Binding a phage tail tube assembly chaperone

This site poses a problem of mixed chemistry: on a largely helical surface, hydrophobic side chains lie among charged ones, and a binder must cover the former while accommodating the latter. The target is a phage tail tube assembly chaperone from Latilactobacillus, and the binder is a 66-residue minibinder with two helices.

Target sequence: MVKINLNKELGIKKPFDVKRINKRVEAAYSFQLEGARFELLVEEVQNRTKNIDEKSEADMSEEEQKEIRDEVINFYEKQRDHLRNMMNYIIETVGLNKKQSELLEELEVDETSVLAGKIASIMMGANPDELEENPSPED

Starting binder: SANRIIRAPDFAAYKAAQAKLNEPFKKGENLLERIKKKGKITRDELRELKSLLDQTVGYIRELRSF

This is the structural model for those sequences.
Amino acid sequence: MVKINLNKELGIKKPFDVKRINKRVEAAYSFQLEGARFELLVEEVQNRTKNIDEKSEADMSEEEQKEIRDEVINFYEKQRDHLRNMMNYIIETVGLNKKQSELLEELEVDETSVLAGKIASIMMGANPDELEENPSPED
Amino acid sequence: SANRIIRAPDFAAYKAAQAKLNEPFKKGENLLERIKKKGKITRDELRELKSLLDQTVGYIRELRSF
Repeated sequence: MVKINLNKELGIKKPFDVKRINKRVEAAYSFQLEGARFELLVEEVQNRTKNIDEKSEADMSEEEQKEIRDEVINFYEKQRDHLRNMMNYIIETVGLNKKQSELLEELEVDETSVLAGKIASIMMGANPDELEENPSPED
Repeated sequence: SANRIIRAPDFAAYKAAQAKLNEPFKKGENLLERIKKKGKITRDELRELKSLLDQTVGYIRELRSF
């Protein structure tokens, strides 16, 4: 059982007692795999749109412009989906109720990503105290 | 020691690196909304989409170092 403190991120004063059962550990690895897949998608979209370079832009056909528009729109929809996956991961792993889950809607994307990464690290064995702003002493 | 554990000094840098994604995310959502309303993209908007995409990729690459 580990204690997860969300006072700083969500204003929830009471810590959550979360048991690191196999299901939650597997969910943490699956979440990181999904994140890695999202990063590969981003790089693929960048590669497929590299012909928008200043010189290539002047010569693009209407069909090419439409394909690139659709690629970039799809990328931002995938980015929004990834944000929802991070929020759902936090809710399910920590066990947030409806009221607490609504507090996630008030976070910016970076705050959500940091929180999800922190929780995943804890489920995979990181010490919660090491993921705070108070640094470890030097040797 | 586990090399995948984010320590407190690395955690602060990690948070700062994540914060760089906010601007291209917000601008991208606004641009997406404009394009959907118009049903067509201008060349200037296509340039802006590409610039935001490149920024996002660059910032994501920075996050790999953590």

All structures and binding effects here are computed predictions, not experimental findings. Each design mutates the reference, meaning the best binder so far.

1. What is L53->F likely to do to binding? Likely diminish it. In the binder's second helix, leucine rests against target V45, Q46 and F75. Phenylalanine keeps these and reaches V72, but the binder loses its hydrogen bond to target Q46 and its salt bridge to E43, while gaining one to D53. The larger ring may disturb how the helix sits.

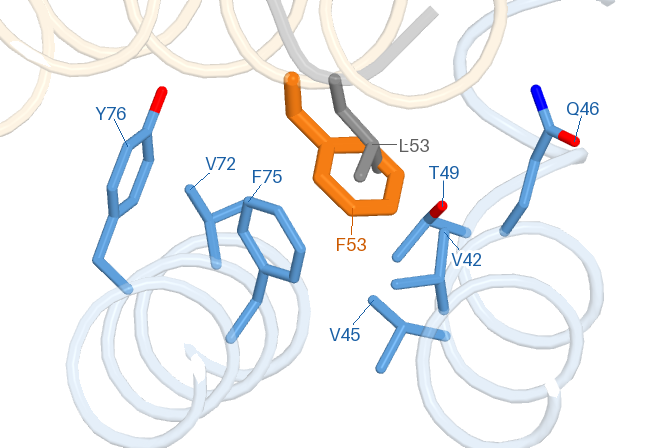
L53->F near target V45, Q46, V72 and F75, with the old side chain gray, the new one orange and target residues blue. These views use one predicted model apiece and draw its polar contacts as dashes; the text counts only contacts that most of the models share.

2. Would you estimate that R4->Q, Y14->E and L52->M improve, impair or maintain binding? They likely impair it greatly, leaving no reliable bound structure. Binder R4 has no stable partner and L52 only grazes target Y76, but Y14, in the first helix, covers target V114. Putting a charge against that hydrophobic side chain is a plausible cause, though untested alone.

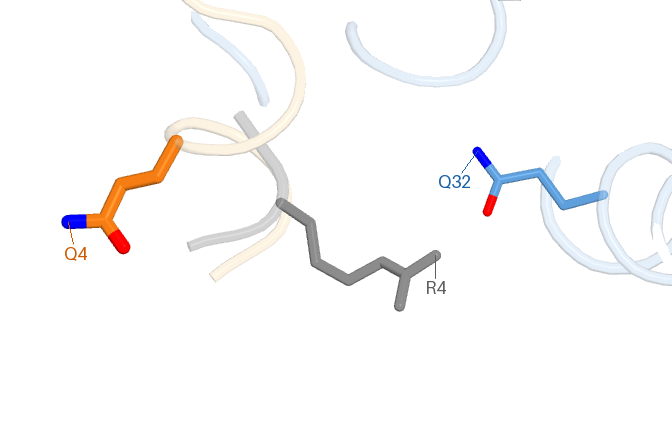
R4->Q near target Q32, overlaid on the reference pose.

3. Does the F11->N, K15->Q, L32->A variant weaken or strengthen the predicted association? It weakens it sharply, and the binder's placement becomes uncertain. Along the first helix, F11 lies against target V114, L131 and E132, K15 pairs with E133, and L32 touches I73. The mutations remove hydrophobic surface and a complementary charge together, so their shares cannot be separated.

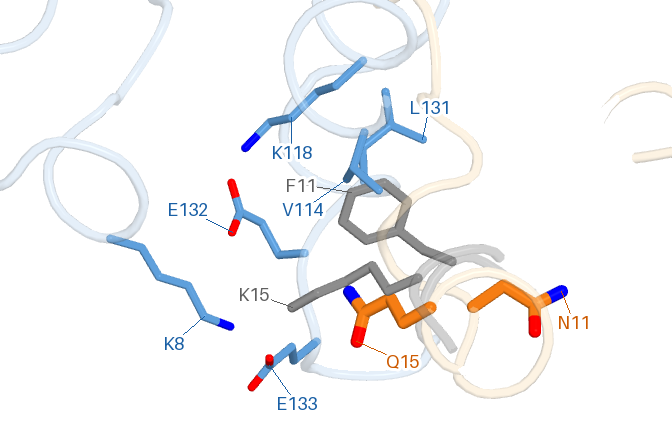
F11->N and K15->Q near target V114, L131 and E133, overlaid on the reference pose.

4. Is predicted binding lower or higher after I5->M, I6->L and K15->Q? Lower, with no dependable pose. The isoleucines, in the binder's opening loop, meet target A126 and L131, and their replacements remain hydrophobic. Glutamine cannot form K15's salt bridge with target E133, which makes it a suspect, though again in company.

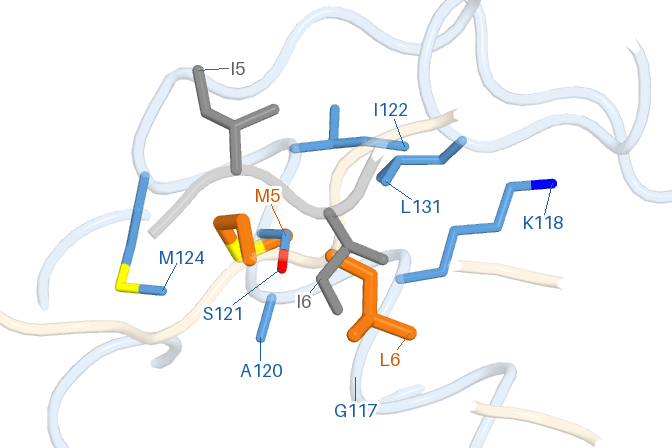
I5->M and I6->L near target S121, M124 and L131, overlaid on the reference pose.

5. Would N22->A be a step backward? Yes, a large one in the prediction, and no convincing complex forms. Midway along the first helix, N22 hydrogen-bonds to target E108 and D110, including the D110 backbone. Alanine's methyl group can make none of these bonds, suggesting that they anchor the helix.

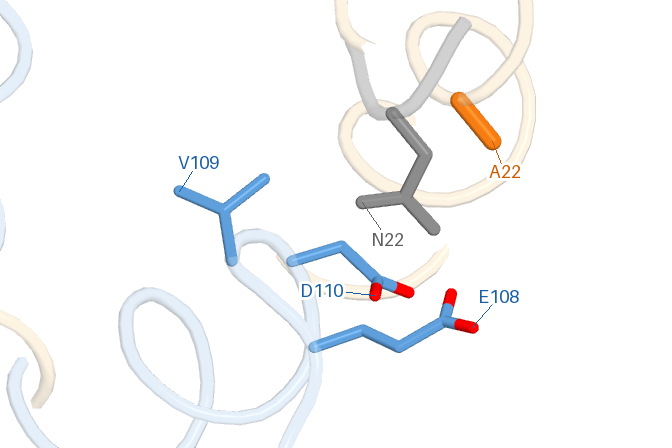
N22->A near target E108, V109 and D110, overlaid on the reference pose.

6. What is Q18->E likely to do to binding? Likely diminish it severely, leaving the pose unresolved. One turn from N22, binder Q18 touches target D110 and V114 and hydrogen-bonds to S113. Glutamate has nearly the same shape, so its negative charge, probably repelled by D110, is the natural explanation.

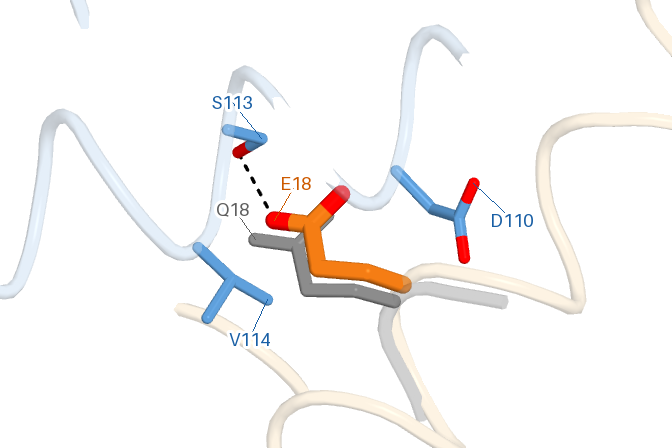
Q18->E near target D110, S113 and V114.

7. Would you estimate that L49->I improves, impairs or maintains binding? It likely improves it, and this design becomes the reference. Leucine in the second helix touches target V72 and Y76, whereas isoleucine keeps only V72. Elsewhere, binder I35 gains target I73 and the G39 backbone bonds to target R69, while some other packing is lost. The different branching may let the helices settle more comfortably.

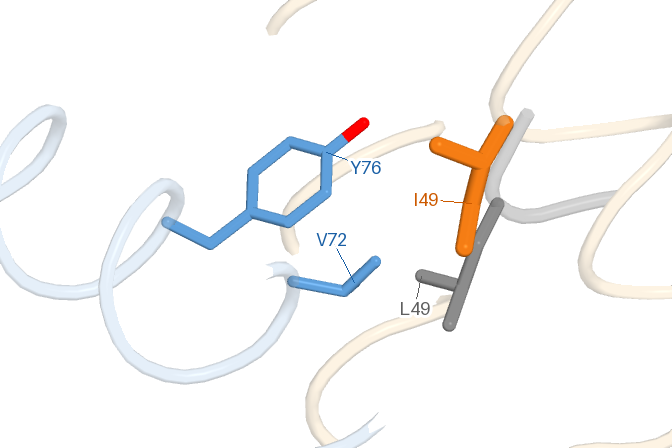
L49->I near target V72 and Y76.

8. Does the R47->N variant weaken or strengthen the predicted association? It strengthens it, so the mutation is kept. In the reference, this second-helix arginine forms a salt bridge with target D53, while asparagine finds no lasting partner. Binder I41 and L53 gain packing on target I68 and T49, respectively, but the contacts do not clearly explain the benefit.

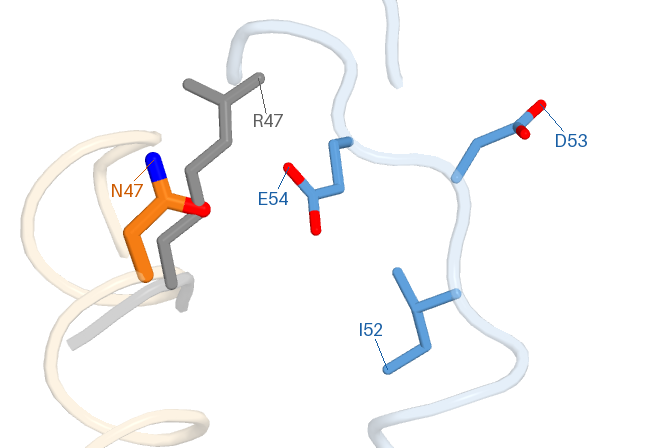
R47->N near target I52, D53 and E54.

9. Is predicted binding lower or higher after N3->Q, I6->L and K38->R? Higher, and all three carry forward. In the opening loop, previously slight contacts become firmer: Q3 meets target Y29, and L6 lies against G117 with a backbone hydrogen bond to S121. Neither lysine nor arginine at binder position 38 engages the target steadily. A better-seated loop may account for the gain.

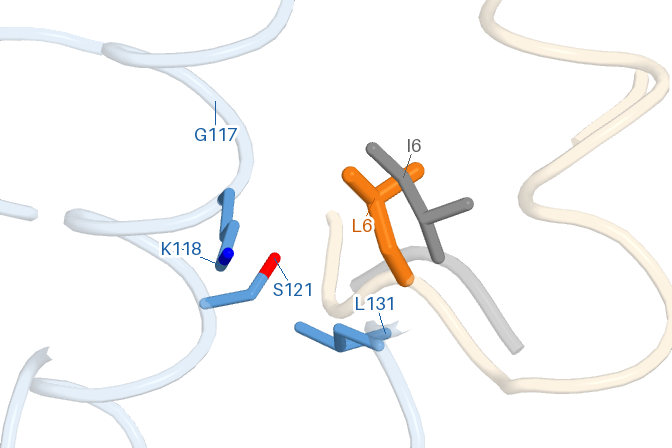
I6->L near target G117, K118, S121 and L131.

10. Would I5->V, R7->E and E29->L be a step backward? Yes, predicted binding worsens greatly. Valine loses I5's hold on target M124 and A126, and E7, like R7, only brushes the target. In the first helix, leucine gives up E29's salt bridge to target R80. Both the loosened loop and the lost charge pair could contribute.

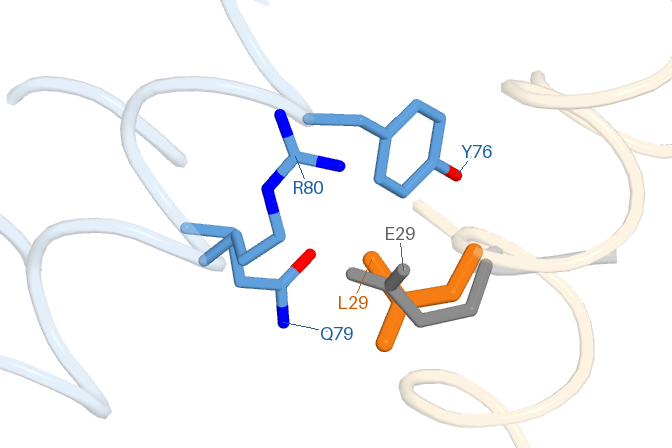
E29->L near target Y76, Q79 and R80.

11. What are A12->V, Q18->E and A19->K likely to do to binding? Likely diminish it greatly. Contacts do form along the first helix: V12 with target E133, K19 with D110, and E18 with S113 as well as the V114 that glutamine already touches. Yet an acid again sits near target D110, and the added lysine apparently cannot compensate.

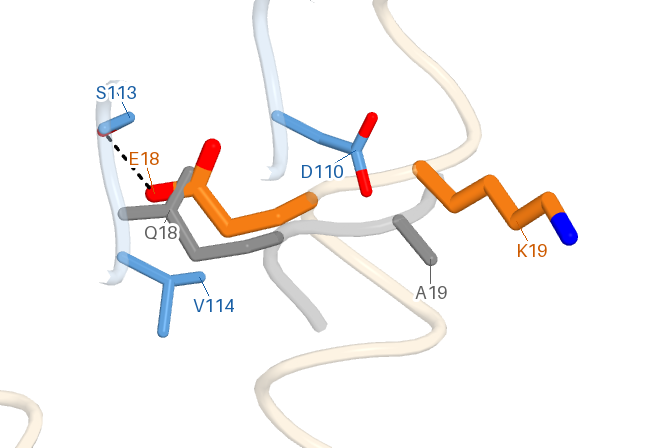
Q18->E and A19->K near target D110, S113 and V114.

12. Would you estimate that F25->M, L52->F and D54->P improve, impair or maintain binding? They likely impair it badly, and no trustworthy pose emerges. Methionine replaces a ring resting on target Q79 and V109, and phenylalanine adds bulk where L52 skims target Y76. Proline removes D54's hydrogen bond to target Q46 and may also kink the second helix.

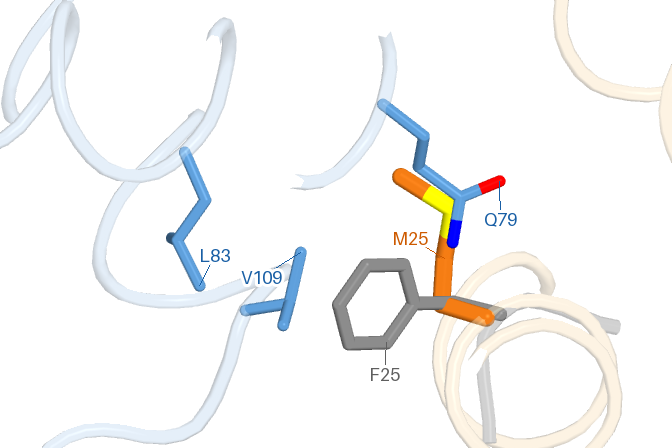
F25->M near target Q79, L83 and V109, overlaid on the reference pose.

13. Does the F11->M, Y14->L, E33->R variant weaken or strengthen the predicted association? It weakens it markedly, with the binder's position left in doubt. The aromatic F11 and Y14 both cover target V114, and F11 also reaches K118 and L131. Their replacements may fit less well, while arginine turns E33's attraction to target R80 into probable repulsion.

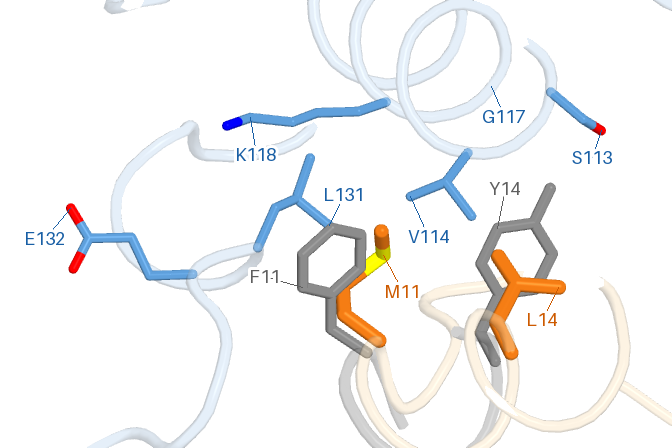
F11->M and Y14->L near target V114, K118 and L131, overlaid on the reference pose.

14. Is predicted binding lower or higher after F25->I, E33->V and I35->L? Lower. I25 retains target Q79 and V109, and L35 keeps I73 while adding V72 and a backbone hydrogen bond to R69. Valine, however, loses E33's salt bridge to target R80. That loss may outweigh the gains, although the smaller side chain at binder position 25 could also matter.

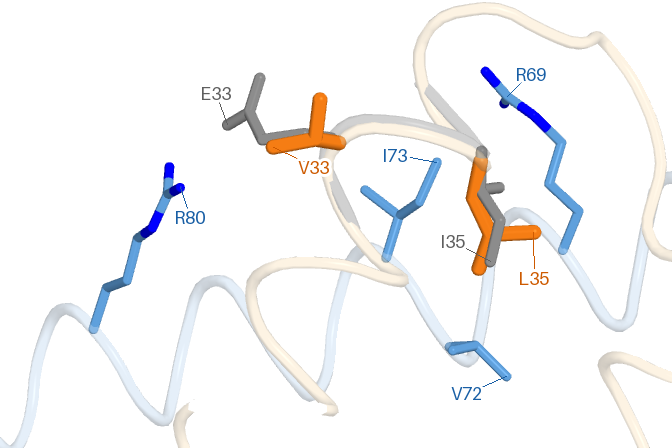
I35->L and E33->V near target R69, V72, I73 and R80.

15. Would E29->N be a step backward? Yes, predicted binding worsens. Asparagine still touches target R80, but a hydrogen bond replaces the salt bridge, and binder L32 loses its contact with that arginine. This single mutation suggests that polarity alone is insufficient here, and that glutamate's charge or reach matters.

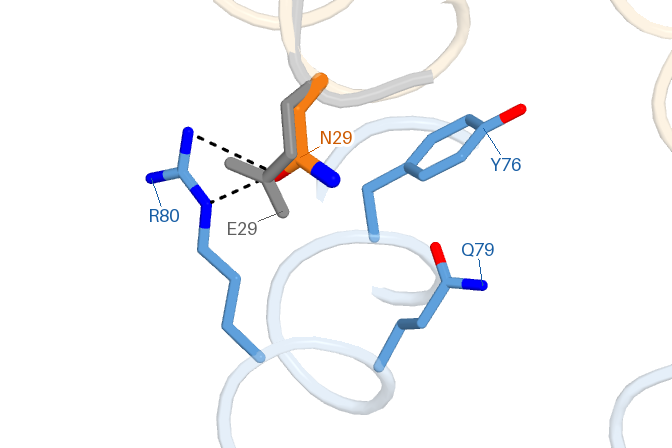
E29->N near target Y76, Q79 and R80.

16. What are D10->E, Q18->M and L32->A likely to do to binding? Likely enhance it, and all three are kept. Methionine extends glutamine's contact with target V114 to D110 and S113, without adding charge. Alanine keeps target Y76 but gives up I73 and R80, and binder position 10 still has no stable partner. Methionine's packing is an attractive explanation, but is not isolated.

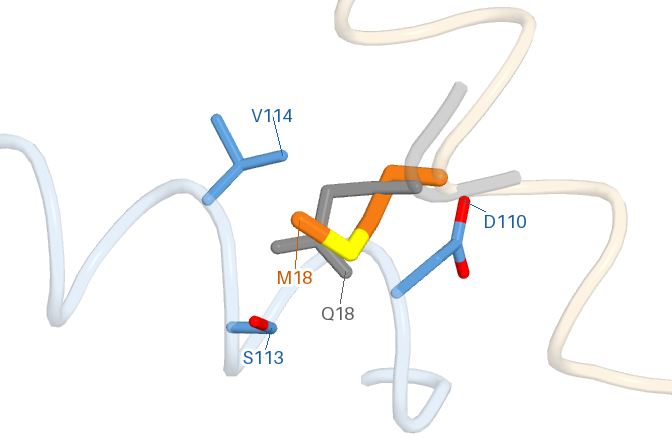
Q18->M near target D110, S113 and V114.

This last design is the best overall, with a confidently modelled interface and much better predicted binding than the start. It carries N3->Q, I6->L, D10->E, Q18->M, L32->A, K38->R, R47->N and L49->I.

Final binder: SAQRILRAPEFAAYKAAMAKLNEPFKKGENLAERIKKRGKITRDELNEIKSLLDQTVGYIRELRSF

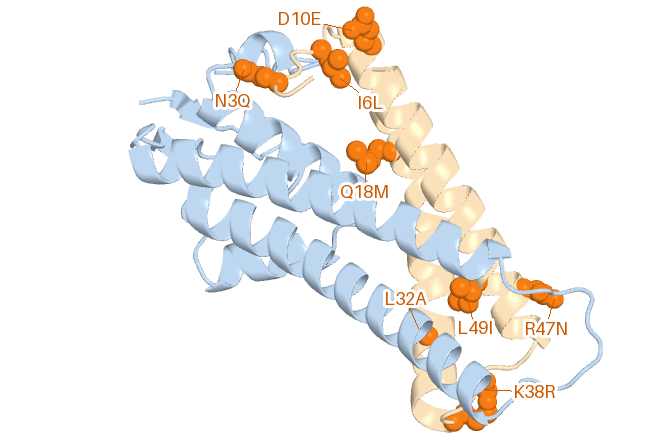
The final complex, with the target pale blue, the binder pale orange and side chains that differ from the start as orange spheres.

On the binder's first helix, the predictions favor N22 for hydrogen bonding to target E108 and D110, an uncharged residue such as methionine at 18, and glutamate at 29 facing target R80. Evidence from combined mutations also supports keeping aromatics at 11, 14 and 25, K15 opposite target E133, and E33 beside target R80.

On the second helix, they favor aliphatic side chains of the right shape: isoleucine at 49 against target V72, and leucine at 53 against target V45 and F75. Binder R61 and R64 pair with the acidic patch of target E39 and E43, though neither is tested, while the salt bridge from binder position 47 appears dispensable.

The predictions argue against an acid at 18, a side chain unable to hydrogen-bond at 22, extra bulk at 53, neutralizing the glutamates that face target R80 and, less certainly, proline within the second helix.